Side-chain substitutions in a minibinder directed at a RidA family protein

A histidine projected from a helix at the centre of the site examined on this RidA family protein from Pseudomonadota. Its ring, which can both pack against nonpolar groups and form hydrogen bonds, lay among threonines, glutamines and arginines. Mutants of a 94-residue minibinder were ranked against this surface, each being made from and compared with the best design so far, termed the incumbent. All structures and effects were obtained by computation, and none was measured in an experiment.

Target sequence: MAAGYGWPQSTAVRAGDYVFVSGVVAIDPGTGERVNGTVTSEAHRVFQNLKLVLESAGTSLERMVQVRAMIYDRIEYDALNRVYRQYVPNGPPARTVWSVQIIDAFKVQLDAIAVA

Starting binder sequence: SLGEGPNTTATLELIAPKTLRVIVTDPKGSETLEFSLDGFSEQDIRDVVKEGKNFIALMKRMGISKKDQVENMRDMMSQLTEEAARRAAARAAQ

The two are predicted to dock like this:
Amino acid sequence: MAAGYGWPQSTAVRAGDYVFVSGVVAIDPGTGERVNGTVTSEAHRVFQNLKLVLESAGTSLERMVQVRAMIYDRIEYDALNRVYRQYVPNGPPARTVWSVQIIDAFKVQLDAIAVA
Amino acid sequence: SLGEGPNTTATLELIAPKTLRVIVTDPKGSETLEFSLDGFSEQDIRDVVKEGKNFIALMKRMGISKKDQVENMRDMMSQLTEEAARRAAARAAQ
């Protein structure tokens, strides 16, 4: 999922045995448009987008070894986790969660590292 | 739960003008949820129905189990209800 703005960043970079994925937000992958929603709906879209990026790079959600998760408000931590476990149930990657303001008023953003 | 619900489906419909009914069904049975939309504007109601249908399609595409779809719908409706209340409060403060 490219942000579509021409900024100097890649959606994903393969380096040796690893794939590094830039921050993923709730963008419609077909149109590039923002699909801001609830924490729950954005988290589901973010995981769907992350899955697409990882698969296009030849890897998968199951091969992630690190995830950084950003939510706009700490009160949403439990809702994020309920979605997260639906996509990463076994052998979860290392993870850090931050409560931060996210660009374009998104409520959820993830980045990830996976084994290629 | 990704891919754990390949035979799980859901429907969403507005019954009486201010109740949203969601039914999630798998081979073991159905769960029925009803959410009050009291306090939602007409535009909020249209948005909830549209977003709810889109969300159901997303969960089906990802193969989310019945148990998780019920949980997700409750979370989403709680979040949407809070957002509608904030919009109503903001209008009243003008």
């Amino acid at each position: 999922m490219a942000a579509g703005y021409g900024w100097p960043q890649s959606t994903a970079v393969r380096a040796g045995d690893y794939v590094f994925v830039s921050g993923v937000v709730a963008i419609d992958p077909g149109t590039g448009e923002r699909v801001n929603g609830t924490v729950t709906s954005e988290a589901h879209r973010v995981f769907q987008n992350l899955k697409l990026v990882l698969e296009s790079a030849g890897t998968s959600l199951e091969r992630m070894v690190q995830v950084r998760a950003m939510i706009y408000d700490r009160i949403e931590y439990d809702a994020l986790n309920r979605v997260y476990r639906q996509y990463v149930p076994n052998g979860p990657p290392a993870r850090t969660v931050w409560s931060v303001q996210i660009i374009d008023a998104f409520k959820v953003q993830l980045d990830a590292i996976a084994v290629a | 739960s990704l891919g754990e619900g390949p035979n799980t489906t859901a429907t969403l419909e507005l019954i009486a003008p201010k109740t949203l009914r969601v039914i999630v069904t798998d081979p073991k049975g159905s769960e029925t949820l009803e959410f009050s939309l009291d306090g939602f504007s007409e535009q909020d109601i249209r948005d909830v129905v549209k977003e709810g249908k889109n969300f159901i399609a997303l969960m089906k595409r990802m193969g989310i189990s019945k148990k998780d779809q019920v949980e997700n719908m409750r979370d989403m409706m709680s979040q949407l209800t809070e957002e509608a209340a904030r919009r109503a409060a903001a209008r009243a403060a003008q």

The starting binder presented two helices to the target. From the first, F55, L58 and M62 lay against a target surface that included T40, S41, H44, R45, Q48 and Y87. From the second, N72 and Q79 supplied hydrogen bonds, while D68, E71 and D75 formed salt bridges with a basic patch made up of target R82 and R85.

1. The N72D mutant was predicted to be about as able to bind as the starting design, which remained the incumbent. Like the asparagine, the aspartate in the second helix hydrogen-bonded to target H44 and Q86, although its packing shifted from H44 to T40. Among other rearrangements, binder E71 exchanged target R85 for R82 as its salt-bridge partner. Retention of the hydrogen bonds probably explained why the new charge was tolerated.

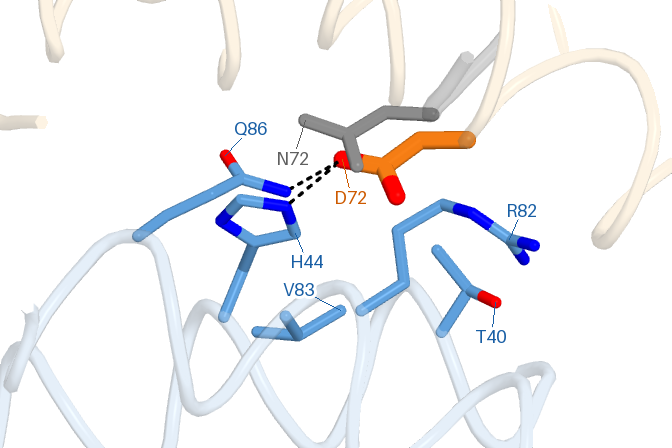
N72D, with the old side chain in gray, the new one in orange, and target T40, H44, R82, V83 and Q86 in blue. Only one of the repeated predictions is pictured each time, with dashes for its possible hydrogen bonds; the description keeps to bonds found in a majority of the models.

2. As I read the predictions, M62A was a gain for binding, and this mutant became the incumbent. The methionine, at the end of the first helix, had rested against target Q48, K51 and Y87, and alanine still reached Q48 and Y87. Binder L58 acquired a backbone hydrogen bond to Q48, while binder L2 lost contact with Q86 and Y87. A smaller side chain may have let the helix settle more favourably against the target.

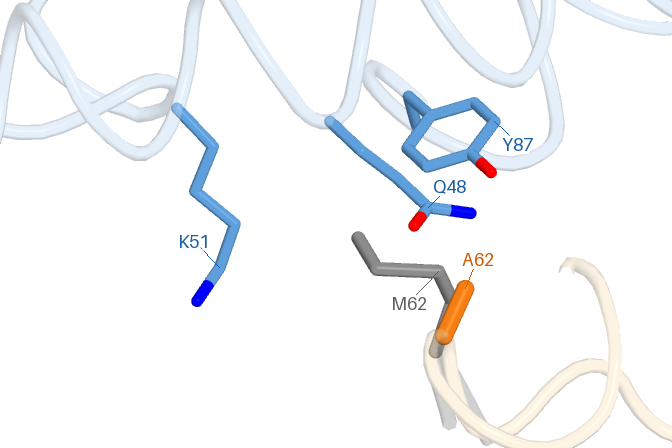
M62A beside target Q48, K51 and Y87.

3. The binder with R61A was computed to be a hit comparable to the incumbent, which was kept. In the incumbent, this first-helix arginine lay near the similarly charged R45 of the target, whereas alanine only grazed Q48. Any relief of repulsion was apparently too small to matter or was offset elsewhere.

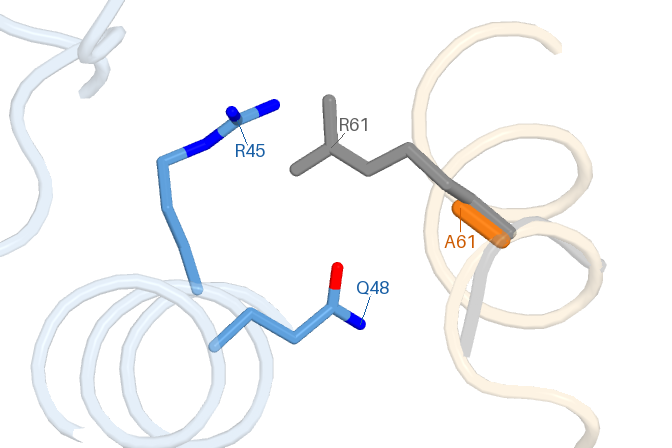
R61A with target R45 and Q48.

4. Introduced into the binder, L80Q lowered the predicted affinity and was not retained. Both side chains packed from the second helix against target T38, and the mutant even gained hydrogen bonds from binder E51 to target S41 and the T38 backbone. Leucine may simply have been a better partner than a polar amide for the threonine's methyl group.

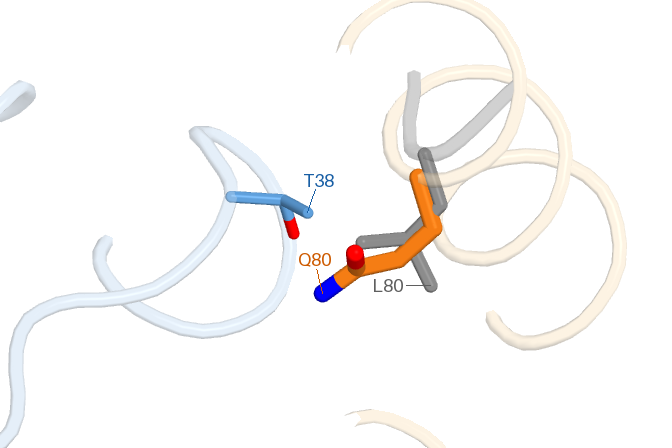
L80Q next to target T38.

5. The D68N mutant was expected to bind about as well as the incumbent, which stayed in place. Aspartate and asparagine, early in the second helix, both lay against target Q86. The starting salt bridge from this position to target R85 was absent from the incumbent's model, so removing the charge presumably cost little.

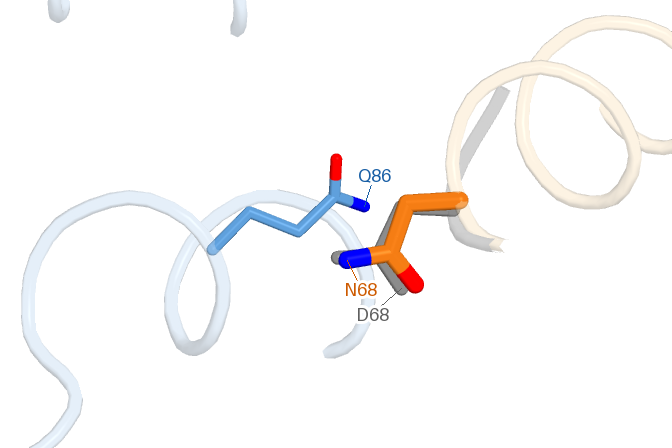
D68N alongside target Q86.

6. By my reading, D68E was a loss for predicted binding, and it was set aside. Glutamate preserved both the charge and the packing against target Q86, but binder D75 no longer touched target T40. The longer acidic side chain may have disturbed the seating of the second helix, although the contacts offered little further explanation.

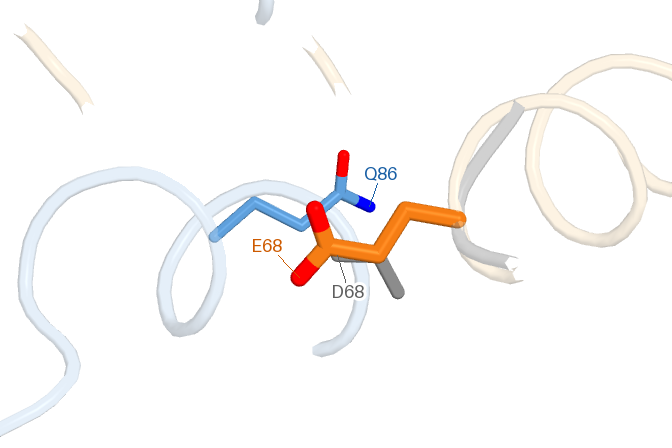
D68E alongside target Q86.

7. The binder with L58H was predicted to be a far weaker hit than the incumbent and was discarded. Leucine in the first helix had packed against target H44, R45 and Q48. Histidine kept these neighbours but lost the backbone hydrogen bond to Q48, and binder A62 and D75 parted from target Y87 and T40, respectively. A rigid, polar ring probably fitted poorly where an aliphatic group had nestled between histidine and arginine.

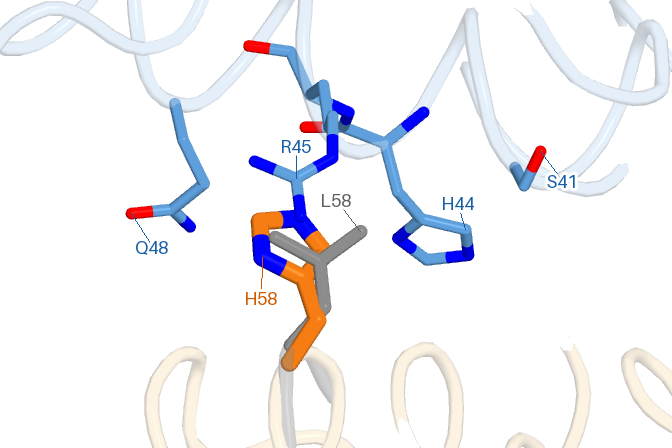
L58H among target S41, H44, R45 and Q48.

8. Once introduced, N54D improved the computed affinity, and the incumbent became M62A/N54D. Neither residue at this first-helix position made a persistent contact with the target, so direct interactions did not explain the gain. Longer-range attraction to the arginines of the site was one possibility.

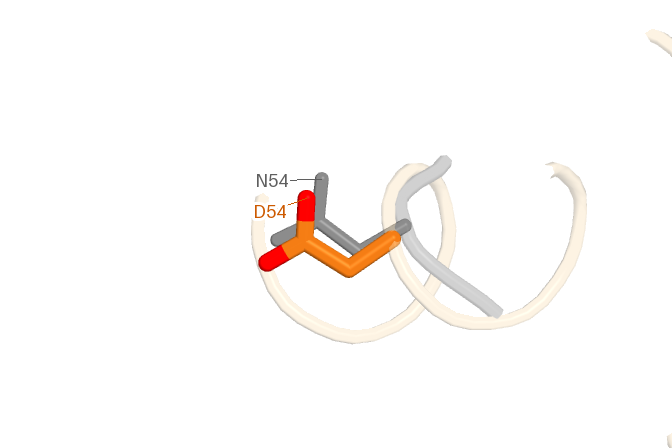
N54D, with no target residue near enough to be drawn.

9. The D75N mutant was predicted to be far less able to bind, and the aspartate was kept. From the middle of the second helix, D75 had packed against target T40 and formed a salt bridge with R82. With asparagine, the binder could not be placed reliably on the target. Because the two side chains are nearly the same size, the result suggested that the negative charge facing R82 was the important feature.

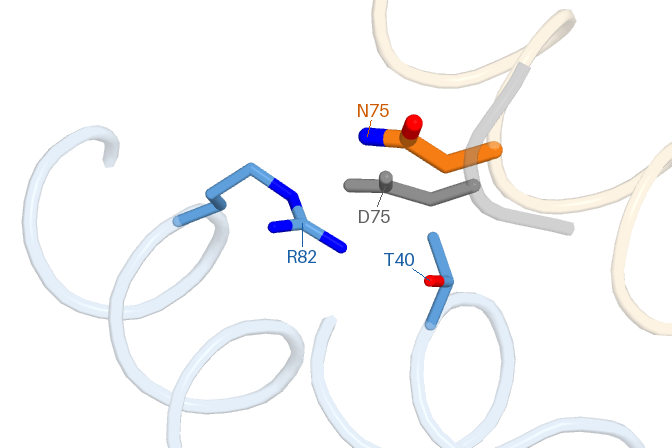
D75N with target T40 and R82.

10. I took D68Y to be neutral for modelled binding, and the incumbent stood. In this incumbent, D68 again formed a salt bridge with target R85, which tyrosine gave up while still packing against Q86. The bridge therefore appeared dispensable, and tolerance of so large a ring argued against bulk alone as the reason for the glutamate result.

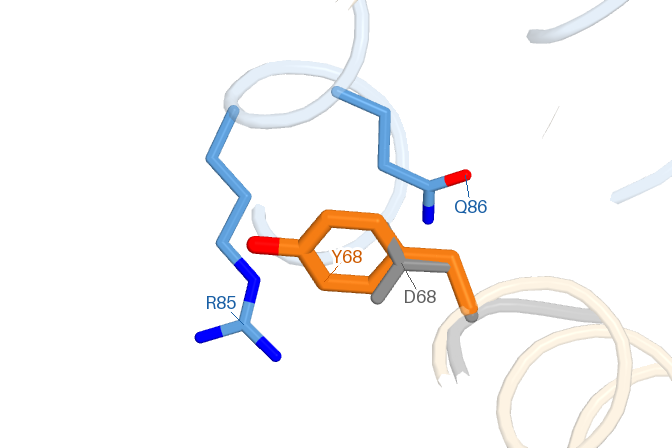
D68Y near target R85 and Q86.

11. The binder with D68H was a hit of similar predicted strength to the incumbent and did not replace it. Histidine maintained contact with target Q86, but neither it nor binder E71 formed a salt bridge with R85. Pairing with R85 thus seemed to matter much less than the pairing of binder D75 with R82.

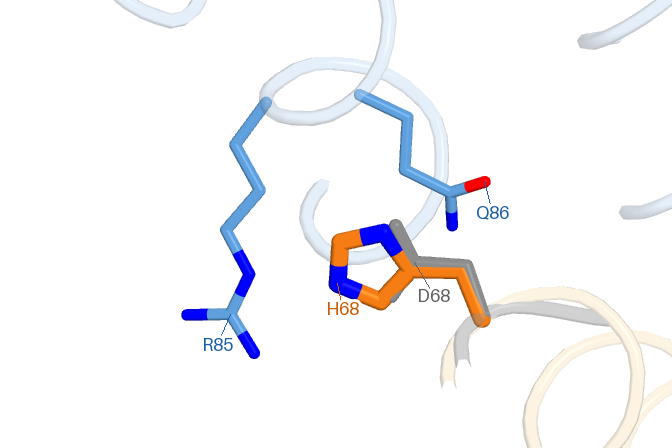
D68H near target R85 and Q86.

12. Placed in the binder, Q79T severely compromised the predicted affinity and was rejected. The glutamine had extended from the second helix to pack against target T38 and to hydrogen-bond with T38, T40 and the backbone of V39 and T40. The mutant yielded no trustworthy bound arrangement. Threonine is also polar, but it was probably too short to reproduce this network at the start of the target helix.

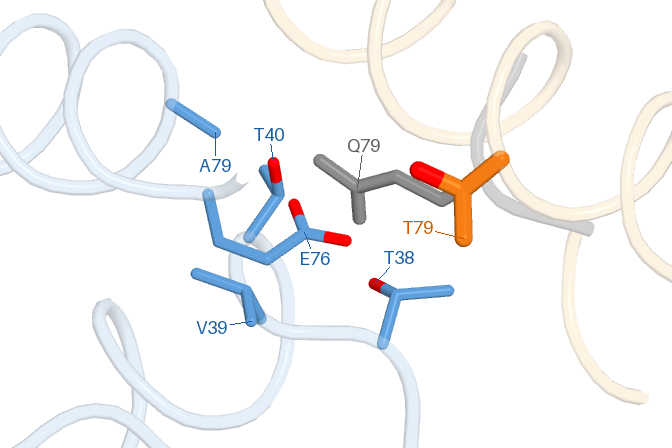
Q79T with target T38, V39, T40, E76 and A79.

13. The Q79F mutant was computed to be far less able to bind, and the glutamine again remained. The position of the binder on the target was uncertain, so no new contacts could be assigned. Phenylalanine has more reach than threonine but lacks a side-chain donor or acceptor, and together these mutants implied a need for both length and hydrogen bonding.

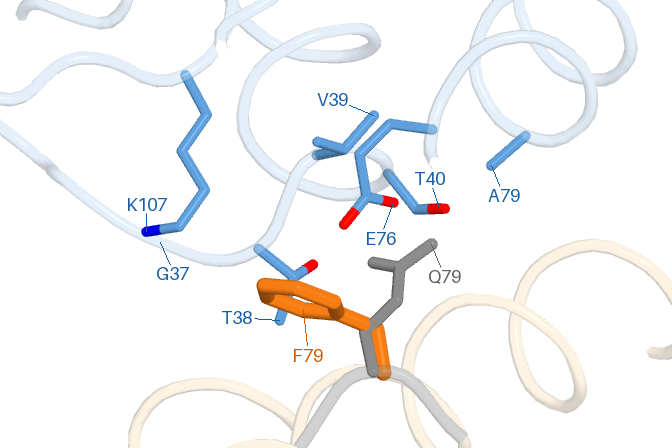
Q79F superimposed on the earlier design's pose, with target residues including T38, V39, T40 and E76.

14. As I interpreted the models, F55L was a large gain for predicted binding, and it joined M62A/N54D in the incumbent. Phenylalanine in the first helix had spanned target T40, S41 and H44, whereas leucine touched only H44. Binder E51 now packed against target G37 and hydrogen-bonded to the side chain and backbone of T38. Some packing was lost, between binder L58 and A62 and target Q48, and between binder D75 and target T40. Removing the ring may have relieved crowding and allowed the helix to engage the target loop.

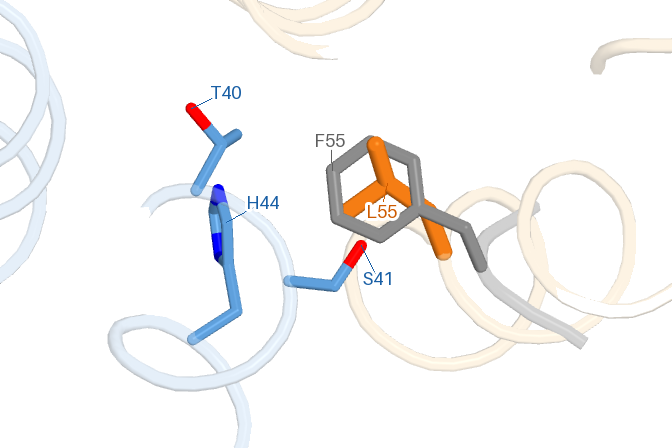
F55L facing target T40, S41 and H44.

15. The binder with L58N was modelled as a weaker hit than the incumbent and was not carried forward. Asparagine preserved the backbone hydrogen bond to target Q48 but lost the leucine's packing against H44 and R45. Elsewhere, binder D75 regained target T40 and binder Q79 lost target E76. Taken with L58H, this suggested a preference for a nonpolar side chain of leucine's shape.

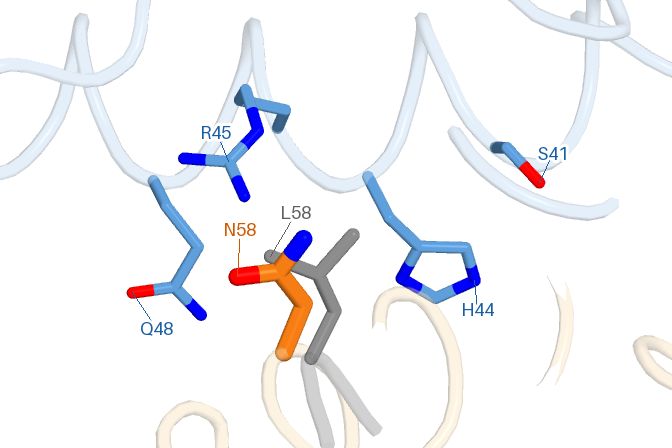
L58N among target S41, H44, R45 and Q48.

16. When R61N was introduced, the expected affinity was essentially conserved, and the incumbent was unchanged. The arginine now hydrogen-bonded to target Q48, and asparagine did the same. Since alanine had also been tolerated earlier, this position appeared to contribute little.

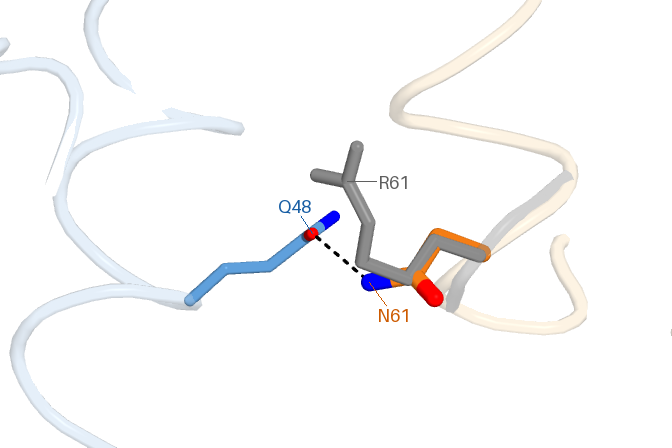
R61N beside target Q48.

17. The M59V mutant was predicted to be less able to bind, and the methionine was retained. Both residues packed from the first helix against target H44, but with valine, binder E51 lost its packing against target S41. Valine is shorter, branched at the β carbon and less suited to a helix, any of which might have altered how this segment lay on the target.

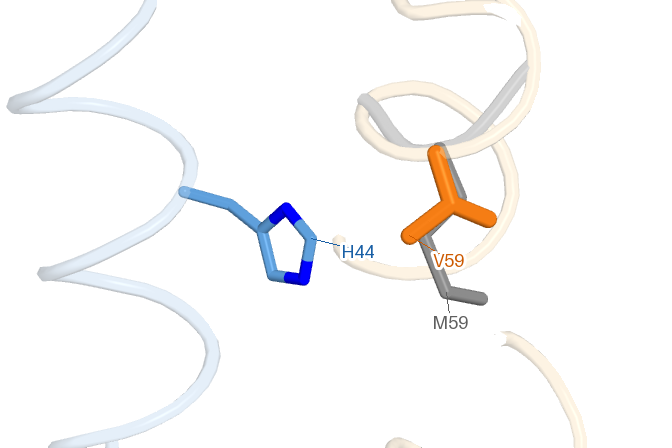
M59V next to target H44.

The best design of the series carried M62A/N54D/F55L. It was predicted to bind far better than the starting design, and its interface was modelled with confidence.

Final binder sequence: SLGEGPNTTATLELIAPKTLRVIVTDPKGSETLEFSLDGFSEQDIRDVVKEGKDLIALMKRAGISKKDQVENMRDMMSQLTEEAARRAAARAAQ

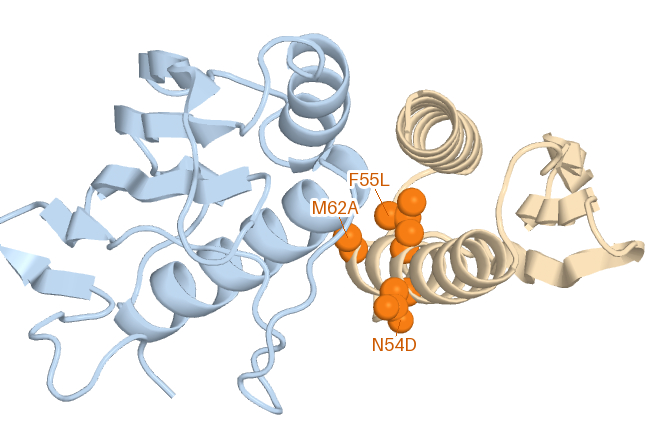
The final complex, with the target in pale blue, the binder in pale orange and the side chains changed by M62A/N54D/F55L as orange spheres.

Overall, the predictions favoured a first helix that met target H44 and its neighbours with nonpolar side chains of well-matched size. Leucine was preferred to phenylalanine at binder position 55 and to histidine or asparagine at 58, methionine to valine at 59, and alanine to methionine at 62. Aspartate was favoured at 54 despite its lack of a lasting contact. Binder E51 engaged target G37, T38 and S41 in the final model, although its contribution was not tested separately.

On the second helix, the predictions depended most on an aspartate at binder position 75, opposite target R82, and a glutamine at 79, reaching target T38 to T40. They also favoured leucine at 80 against target T38, and accepted either asparagine or aspartate at 72 for hydrogen bonding to target H44 and Q86. Binder positions 61 and 68 were permissive, apart from glutamate at 68. The substitutions most strongly disfavoured were those that neutralised D75, replaced the long amide of Q79, or put a histidine ring in place of L58.